Substitutions in a minibinder against a MafI family immunity protein

A phenylalanine on one of the target's helices sits at the heart of this site, in a small hydrophobic patch bordered by histidines and acidic side chains. The target is a MafI family immunity protein from Streptomyces, possibly just one domain of it, and the binder is a 69-residue miniprotein. All structures and binding outcomes here are predictions, with no experimental measurement behind them.

Target sequence: MNHDREALIASWRRTRAHLDAARAYFAPLPGIDLSTTTEFLDHNELGLTFDCLVHLADDLGLPLDFWQHMDRAAREMRLYSDERHVPHREAADSCLRHLAVASERD

Starting binder: METPEERKKRLAKKVAEELKKVLKEAFELKAKIMEEIGEADEELREEVGREFDEFMLDLMKAIEKNEKV

Structure prediction before any mutation:
């Protein structure tokens, strides 16, 4: 009981930390509105936060470190499963594509 | 004097701000509905949650589209 709860809380903390780190890559970019992303984070909607960040990043050419944070958040939330009804599948697929491209440029 | 392009951008910004208000209301509605369902039916709770999440994601995309005008 307690160790299962602690593991879940630890996973949430790691996921949030990765999403926070990824979000920080938008701070020096003028004209980017993070209010919706922040609203999702404030409500602890980590999956929707992930969707927002992928959507915002889709055409910005962000560095490998950004996509590595996104990849680790997706792994913590198990977004890469091949099972039916995996939430956030479109965003997770986009994340994998971006990660692959960014890794080849590194 | 406002040009047609300046008016378009101003109106799009107003639409984005109103959609952000709808997003905040959607969070409140989701919370009330989830409390009404309670713990009695986990399958229903998950399905309703997916519907809200899809709606909120569509709102986010609409907000961004209007902010880019």
């Amino acid at each position: 009981m307690n160790h299962d709860r602690e593991a879940l809380i630890a996973s949430w903390r790691r996921t949030r930390a990765h999403l926070d780190a990824a979000r920080a890559y938008f701070a020096p970019l003028p004209g980017i509105d993070l209010s919706t992303t922040t609203e999702f984070l404030d409500h602890n909607e980590l999956g929707l936060t992930f969707d927002c960040l992928v959507h915002l990043a889709d055409d910005l050419g962000l560095p490998l470190d950004f996509w590595q944070h996104m990849d680790r958040a997706a792994r913590e939330m198990r977004l890469y499963s091949d099972e039916r009804h995996v939430p956030h599948r479109e965003a997770a697929d986009s994340c994998l594509r971006h990660l692959a491209v960014a890794s080849e440029r590194d | 004097m406002e040009t047609p392009e300046e008016r378009k951008k101003r109106l799009a910004k107003k639409v984005a701000e109103e959609l952000k208000k709808v997003l905040k209301e959607a969070f409140e509605l989701k919370a009330k509905i989830m409390e009404e369902i309670g713990e009695a039916d986990e399958e229903l709770r998950e399905e309703v949650g997916r519907e809200f999440d899809e709606f909120m994601l569509d709102l986010m995309k609409a907000i961004e589209k209007n902010e880019k005008v």

That phenylalanine is the target's Phe40. The binder meets it with Leu23 and Phe27 from its first helix and Met56 and Met60 from its second, while its Lys20, Lys24 and Lys30 form salt bridges with the target's Asp33, Glu39 and Glu45, respectively. Each design makes one substitution in the template, meaning the best binder so far, and is compared with it.

The first design has phenylalanine in place of Ile63, on the second helix, and predicted affinity is essentially unchanged. The isoleucine only grazes the target's Thr36, and the ring does no more against the target's Asp33. The binder's Asp53 gains contacts with the target's Pro87 and His88, to no evident benefit, and the starting binder remains the template.

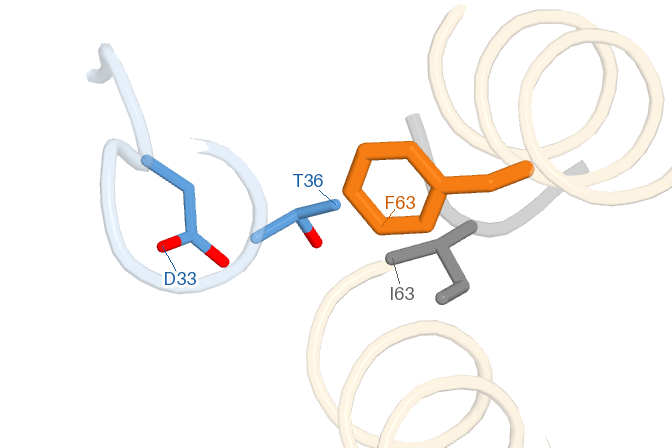
Phenylalanine in place of Ile63 near the target's Asp33 and Thr36, with the old side chain gray, the new one orange and target residues blue. Each close-up shows one of several predicted models, with close polar atoms joined by dashes; the text counts only contacts that most of the models share.

Threonine in place of Met60 is predicted to destabilize the complex. The methionine lies against the target's Thr36, Phe40, Cys52 and His55, whereas the threonine design cannot be placed reliably on the target. A short, polar side chain probably cannot span that largely nonpolar surface, so methionine stays.

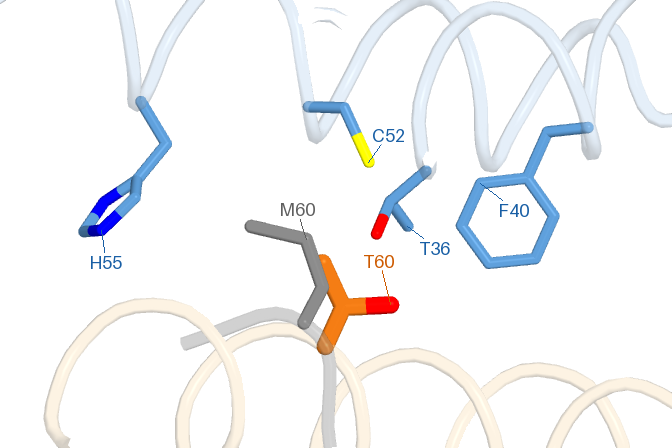
Threonine in place of Met60, with the target's Thr36, Phe40, Cys52 and His55.

With tyrosine in place of Ile63, the binder is predicted to bind worse. Its position on the target becomes uncertain, leaving no contacts to interpret. Since phenylalanine is tolerated here, the added hydroxyl is the likely difficulty, and isoleucine is kept.

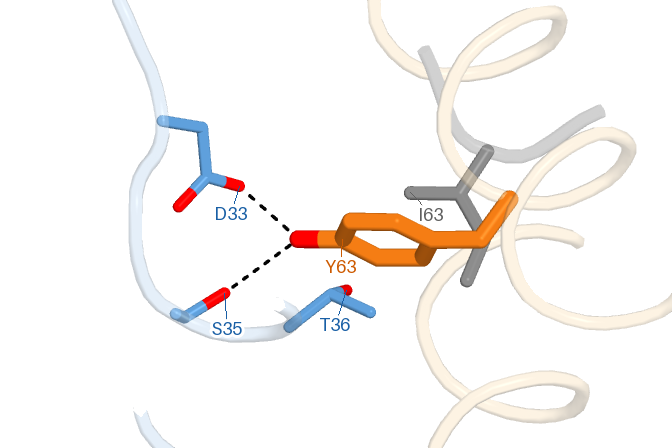
Tyrosine in place of Ile63, with the target's Asp33, Ser35 and Thr36.

Glutamine in place of Leu57, also on the second helix, has a positive predicted effect. The leucine rests against the target's Asp51, and the glutamine hydrogen-bonds to it, plausibly a better arrangement for a carboxylate. The binder's Leu23 also gains contact with the target's Glu39. This design becomes the template.

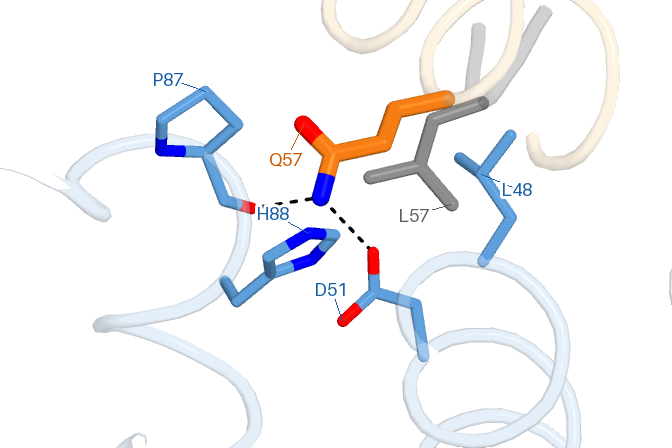
Glutamine in place of Leu57, with the target's Leu48, Asp51, Pro87 and His88.

Next comes isoleucine in place of Met60, and predicted affinity falls sharply. In this template the methionine touches the target's Phe40, Asp51, Cys52 and His55; with isoleucine, no dependable binding arrangement emerges. Hydrophobicity alone appears insufficient, and methionine's unbranched reach may be what matters. The substitution is dropped.

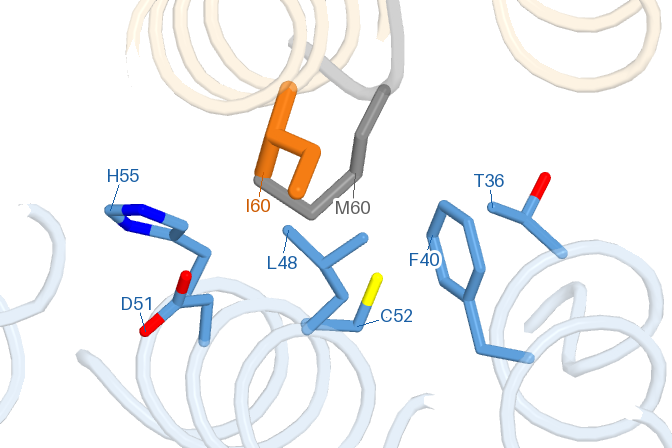
Isoleucine in place of Met60, with the target's Thr36, Phe40, Leu48, Asp51, Cys52 and His55.

On the first helix, glutamine in place of Phe27 is predicted to destabilize the complex severely. The original ring nestles among the target's Glu39, Phe40, His43 and Glu45, while the variant's placement is unresolved. An amide is presumably a poor replacement for that nonpolar surface, and the template stands.

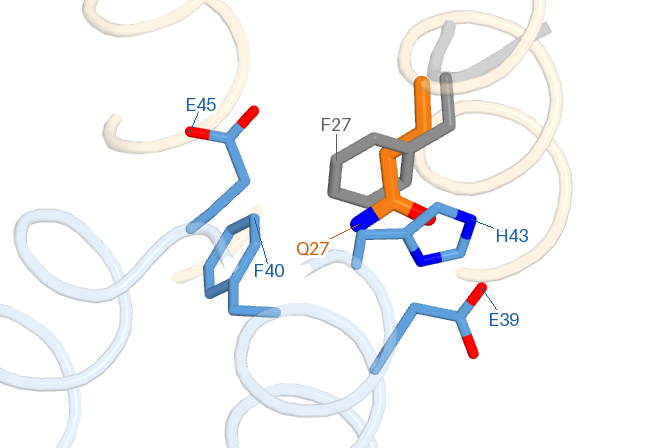
Glutamine in place of Phe27, laid onto the earlier design's pose, with the target's Glu39, Phe40, His43 and Glu45.

For aspartate in place of Glu54, on the second helix, the predicted effect is negative. Neither side chain keeps a persistent contact with the target, although the binder's Leu23 loses the target's Glu39. The contacts say little about the cause; aspartate's lower helix propensity may contribute. Glutamate is retained.

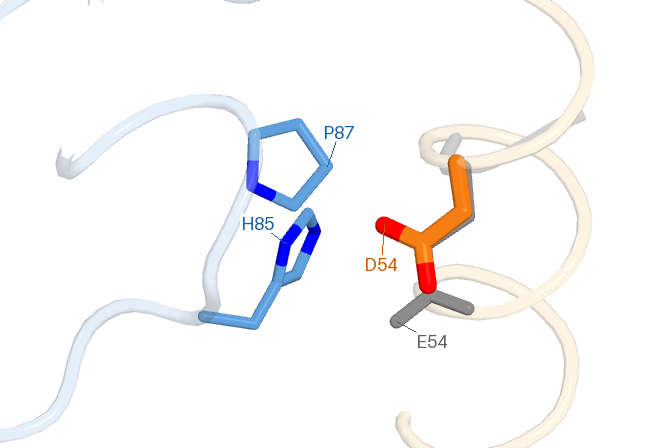
Aspartate in place of Glu54, with the target's His85 and Pro87.

The design with tyrosine in place of Phe27 is predicted to bind much worse, and is set aside. The phenylalanine's snug fit gives way to a complex that cannot be modelled with any certainty. Only a hydroxyl has been added, which suggests that the space by the target's Phe40 and His43 suits neither the extra length nor the polarity.

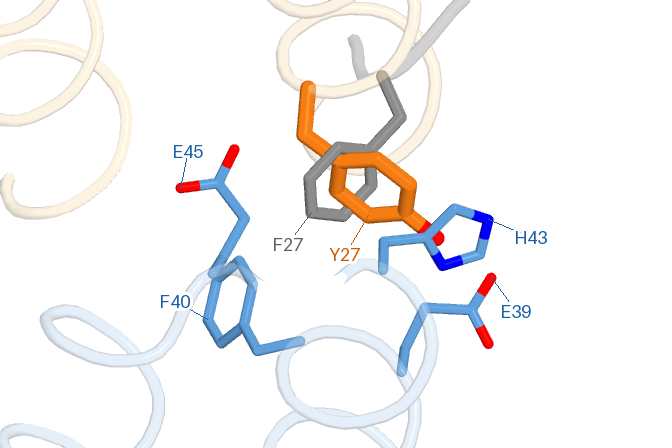
Tyrosine in place of Phe27, with the target's Glu39, Phe40, His43 and Glu45.

Leucine in place of Glu64, late in the second helix, is predicted to stabilize the complex greatly. The glutamate touches and hydrogen-bonds to the target's His55. Leucine gives up that bond but covers both His55 and the neighboring Leu56, and the binder's Lys68 gains a hydrogen bond to the backbone of His55. The likely benefit is a larger hydrophobic contact, with one less negative charge facing an acidic target. This is the new template.

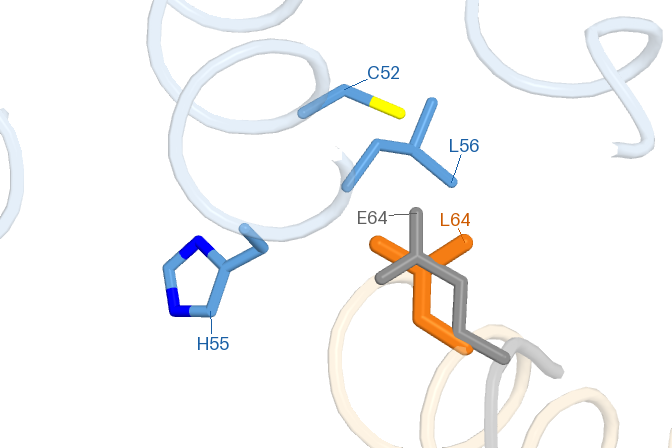
Leucine in place of Glu64, with the target's Cys52, His55 and Leu56.

A turn further along, with lysine in place of Glu67, predicted affinity falls. The glutamate sits close to the like charge of the target's Asp33, and lysine converts this into a salt bridge. The binder's Met60 also picks up the target's Thr36, but its Lys68 loses the bond to the target's His55 backbone. That loss may count, and an exposed salt bridge is often worth little, but the contacts do not settle it. Glutamate stays.

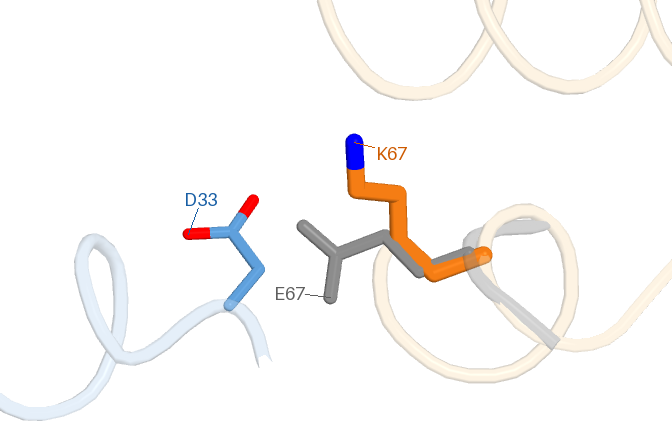
Lysine in place of Glu67, with the target's Asp33.

Leucine in place of Phe27 is predicted to bind about as well as the template, which is kept. It meets the same target residues as the ring: Glu39, Phe40, His43 and Glu45. Contacts shift elsewhere, with the binder's Lys24 losing its salt bridge and its Asp53 and Gln57 engaging the target's Pro87. The position seems to need a well-fitting hydrophobe, though not necessarily an aromatic one.

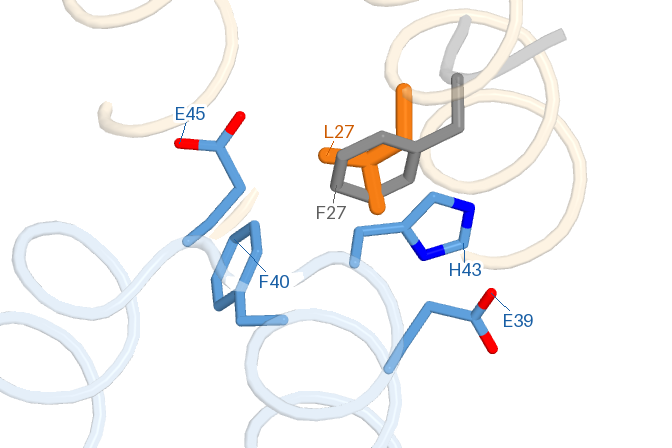
Leucine in place of Phe27, with the target's Glu39, Phe40, His43 and Glu45.

Isoleucine in place of Gln57 is predicted to bind better. Glutamine's hydrogen bonds, by now to the target's Asp51 and His88, are exchanged for packing against the target's Leu48, Asp51 and Pro87. The binder's Arg50 and Asp53 also settle against that proline, and Asp53 against the leucine. Since leucine at position 57 did worse than glutamine in an earlier template, shape probably matters along with hydrophobicity. Isoleucine is carried forward.

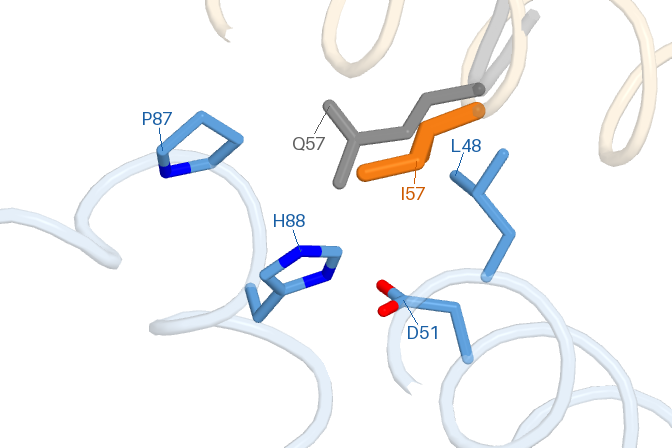
Isoleucine in place of Gln57, with the target's Leu48, Asp51, Pro87 and His88.

Glutamate in place of Phe27 has a negative predicted effect. It still touches the target's Glu39, Phe40 and His43, but no longer Glu45, and it brings a like charge up to Glu39. The binder's Leu23 and Lys24 both stop packing against that residue. Repulsion and the loss of nonpolar surface probably combine, and phenylalanine remains.

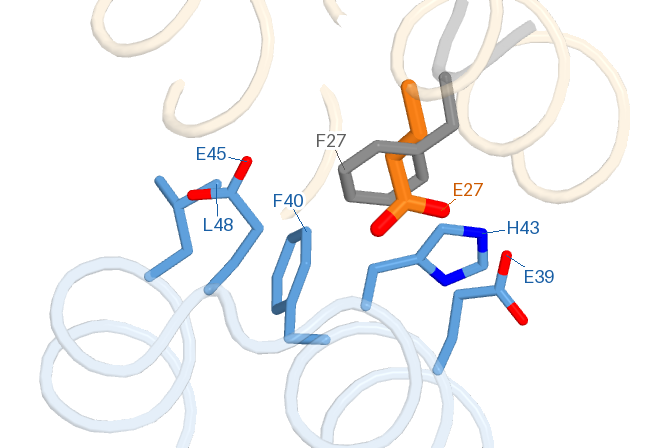
Glutamate in place of Phe27, with the target's Glu39, Phe40, His43, Glu45 and Leu48.

With glutamate in place of Lys30, on the first helix, predicted affinity hardly moves. The salt bridge to the target's Glu45 disappears and the new side chain finds no lasting partner, so this ion pair appears to contribute little. The template is unchanged.

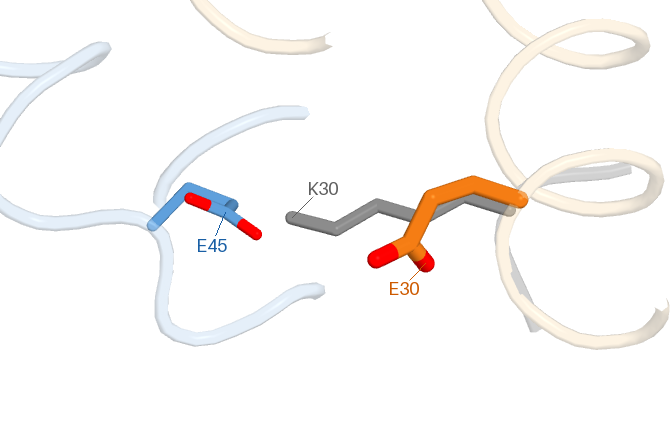
Glutamate in place of Lys30, with the target's Glu45.

The predicted effect of valine in place of Met56, on the second helix, is neutral. Here the methionine touches only the target's Leu48, while valine touches both Leu48 and Phe40. A smaller hydrophobe apparently suffices, but it is not adopted.

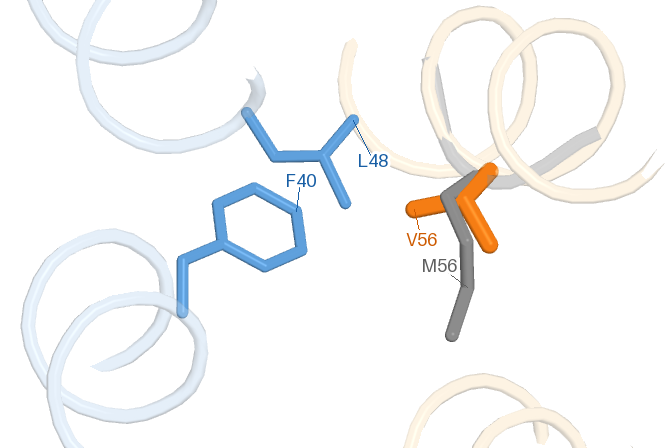
Valine in place of Met56, with the target's Phe40 and Leu48.

Valine in place of Ile57 leaves predicted affinity about level, so isoleucine stays. Valine holds on to the target's Asp51 but loses Leu48 and Pro87, and the binder's Asp53 also loses the target's Leu48. Those contacts therefore cannot fully explain isoleucine's advantage over glutamine; the beta-branched shape it shares with valine may matter more.

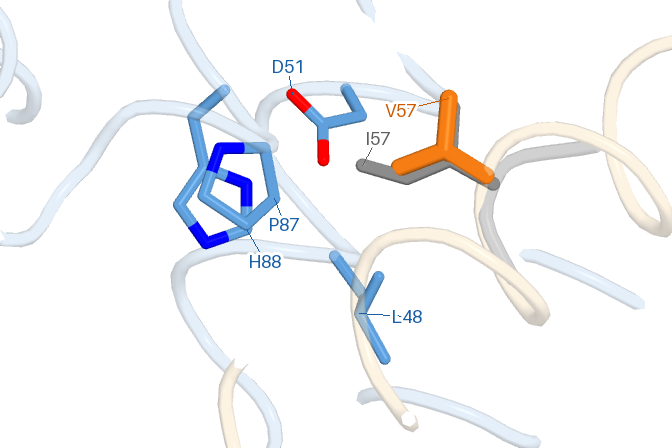
Valine in place of Ile57, with the target's Leu48, Asp51, Pro87 and His88.

With alanine in place of Met60, the binder is predicted to bind far worse. Alanine reaches only the target's Phe40, giving up Asp51, Cys52 and His55. The binder's Met56 gains Phe40, but its Leu64 loses the target's His55 and its Lys24 stops packing on the target's Glu39. As with threonine and isoleucine, a shorter side chain seems unable to fill the space, and methionine is kept.

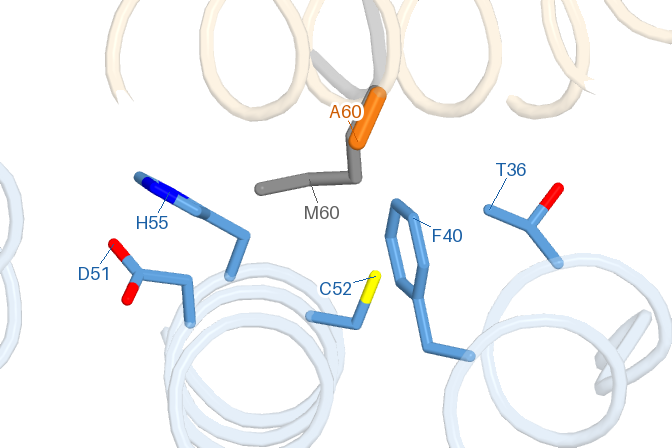
Alanine in place of Met60, with the target's Thr36, Phe40, Asp51, Cys52 and His55.

The best design overall has isoleucine in place of Leu57 and leucine in place of Glu64. It is predicted to bind far better than the starting binder, with a confidently modelled interface.

Final binder: METPEERKKRLAKKVAEELKKVLKEAFELKAKIMEEIGEADEELREEVGREFDEFMIDLMKAILKNEKV

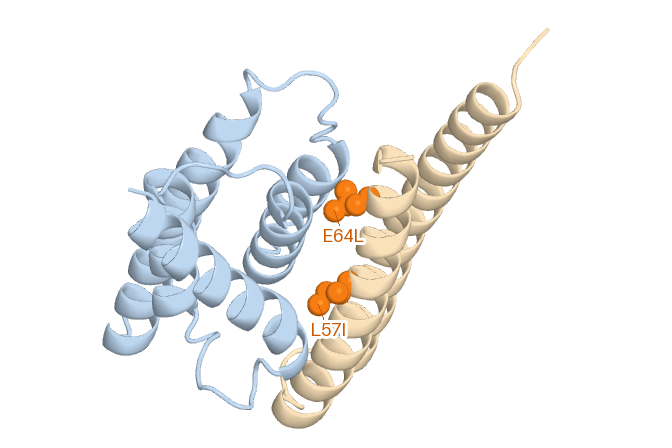
The whole final complex, with the target pale blue, the binder pale orange and the side chains that differ from the start as orange spheres.

The predictions favor a binder with two hydrophobic anchors beside the target's Phe40: phenylalanine or leucine at position 27, and a long, unbranched methionine at position 60 that reaches the target's Cys52 and His55. They also favor leucine at 64, over the target's His55 and Leu56, and a beta-branched hydrophobe at 57, by the target's Asp51. Binder position 56 accepts methionine or valine. The predictions argue against polar or charged side chains at 27, tyrosine at 27 or 63, anything shorter at 60, and aspartate at 54. Although the site is acidic, they give no reward for the salt bridges tested from binder positions 30 and 67, and favor well-shaped nonpolar packing instead.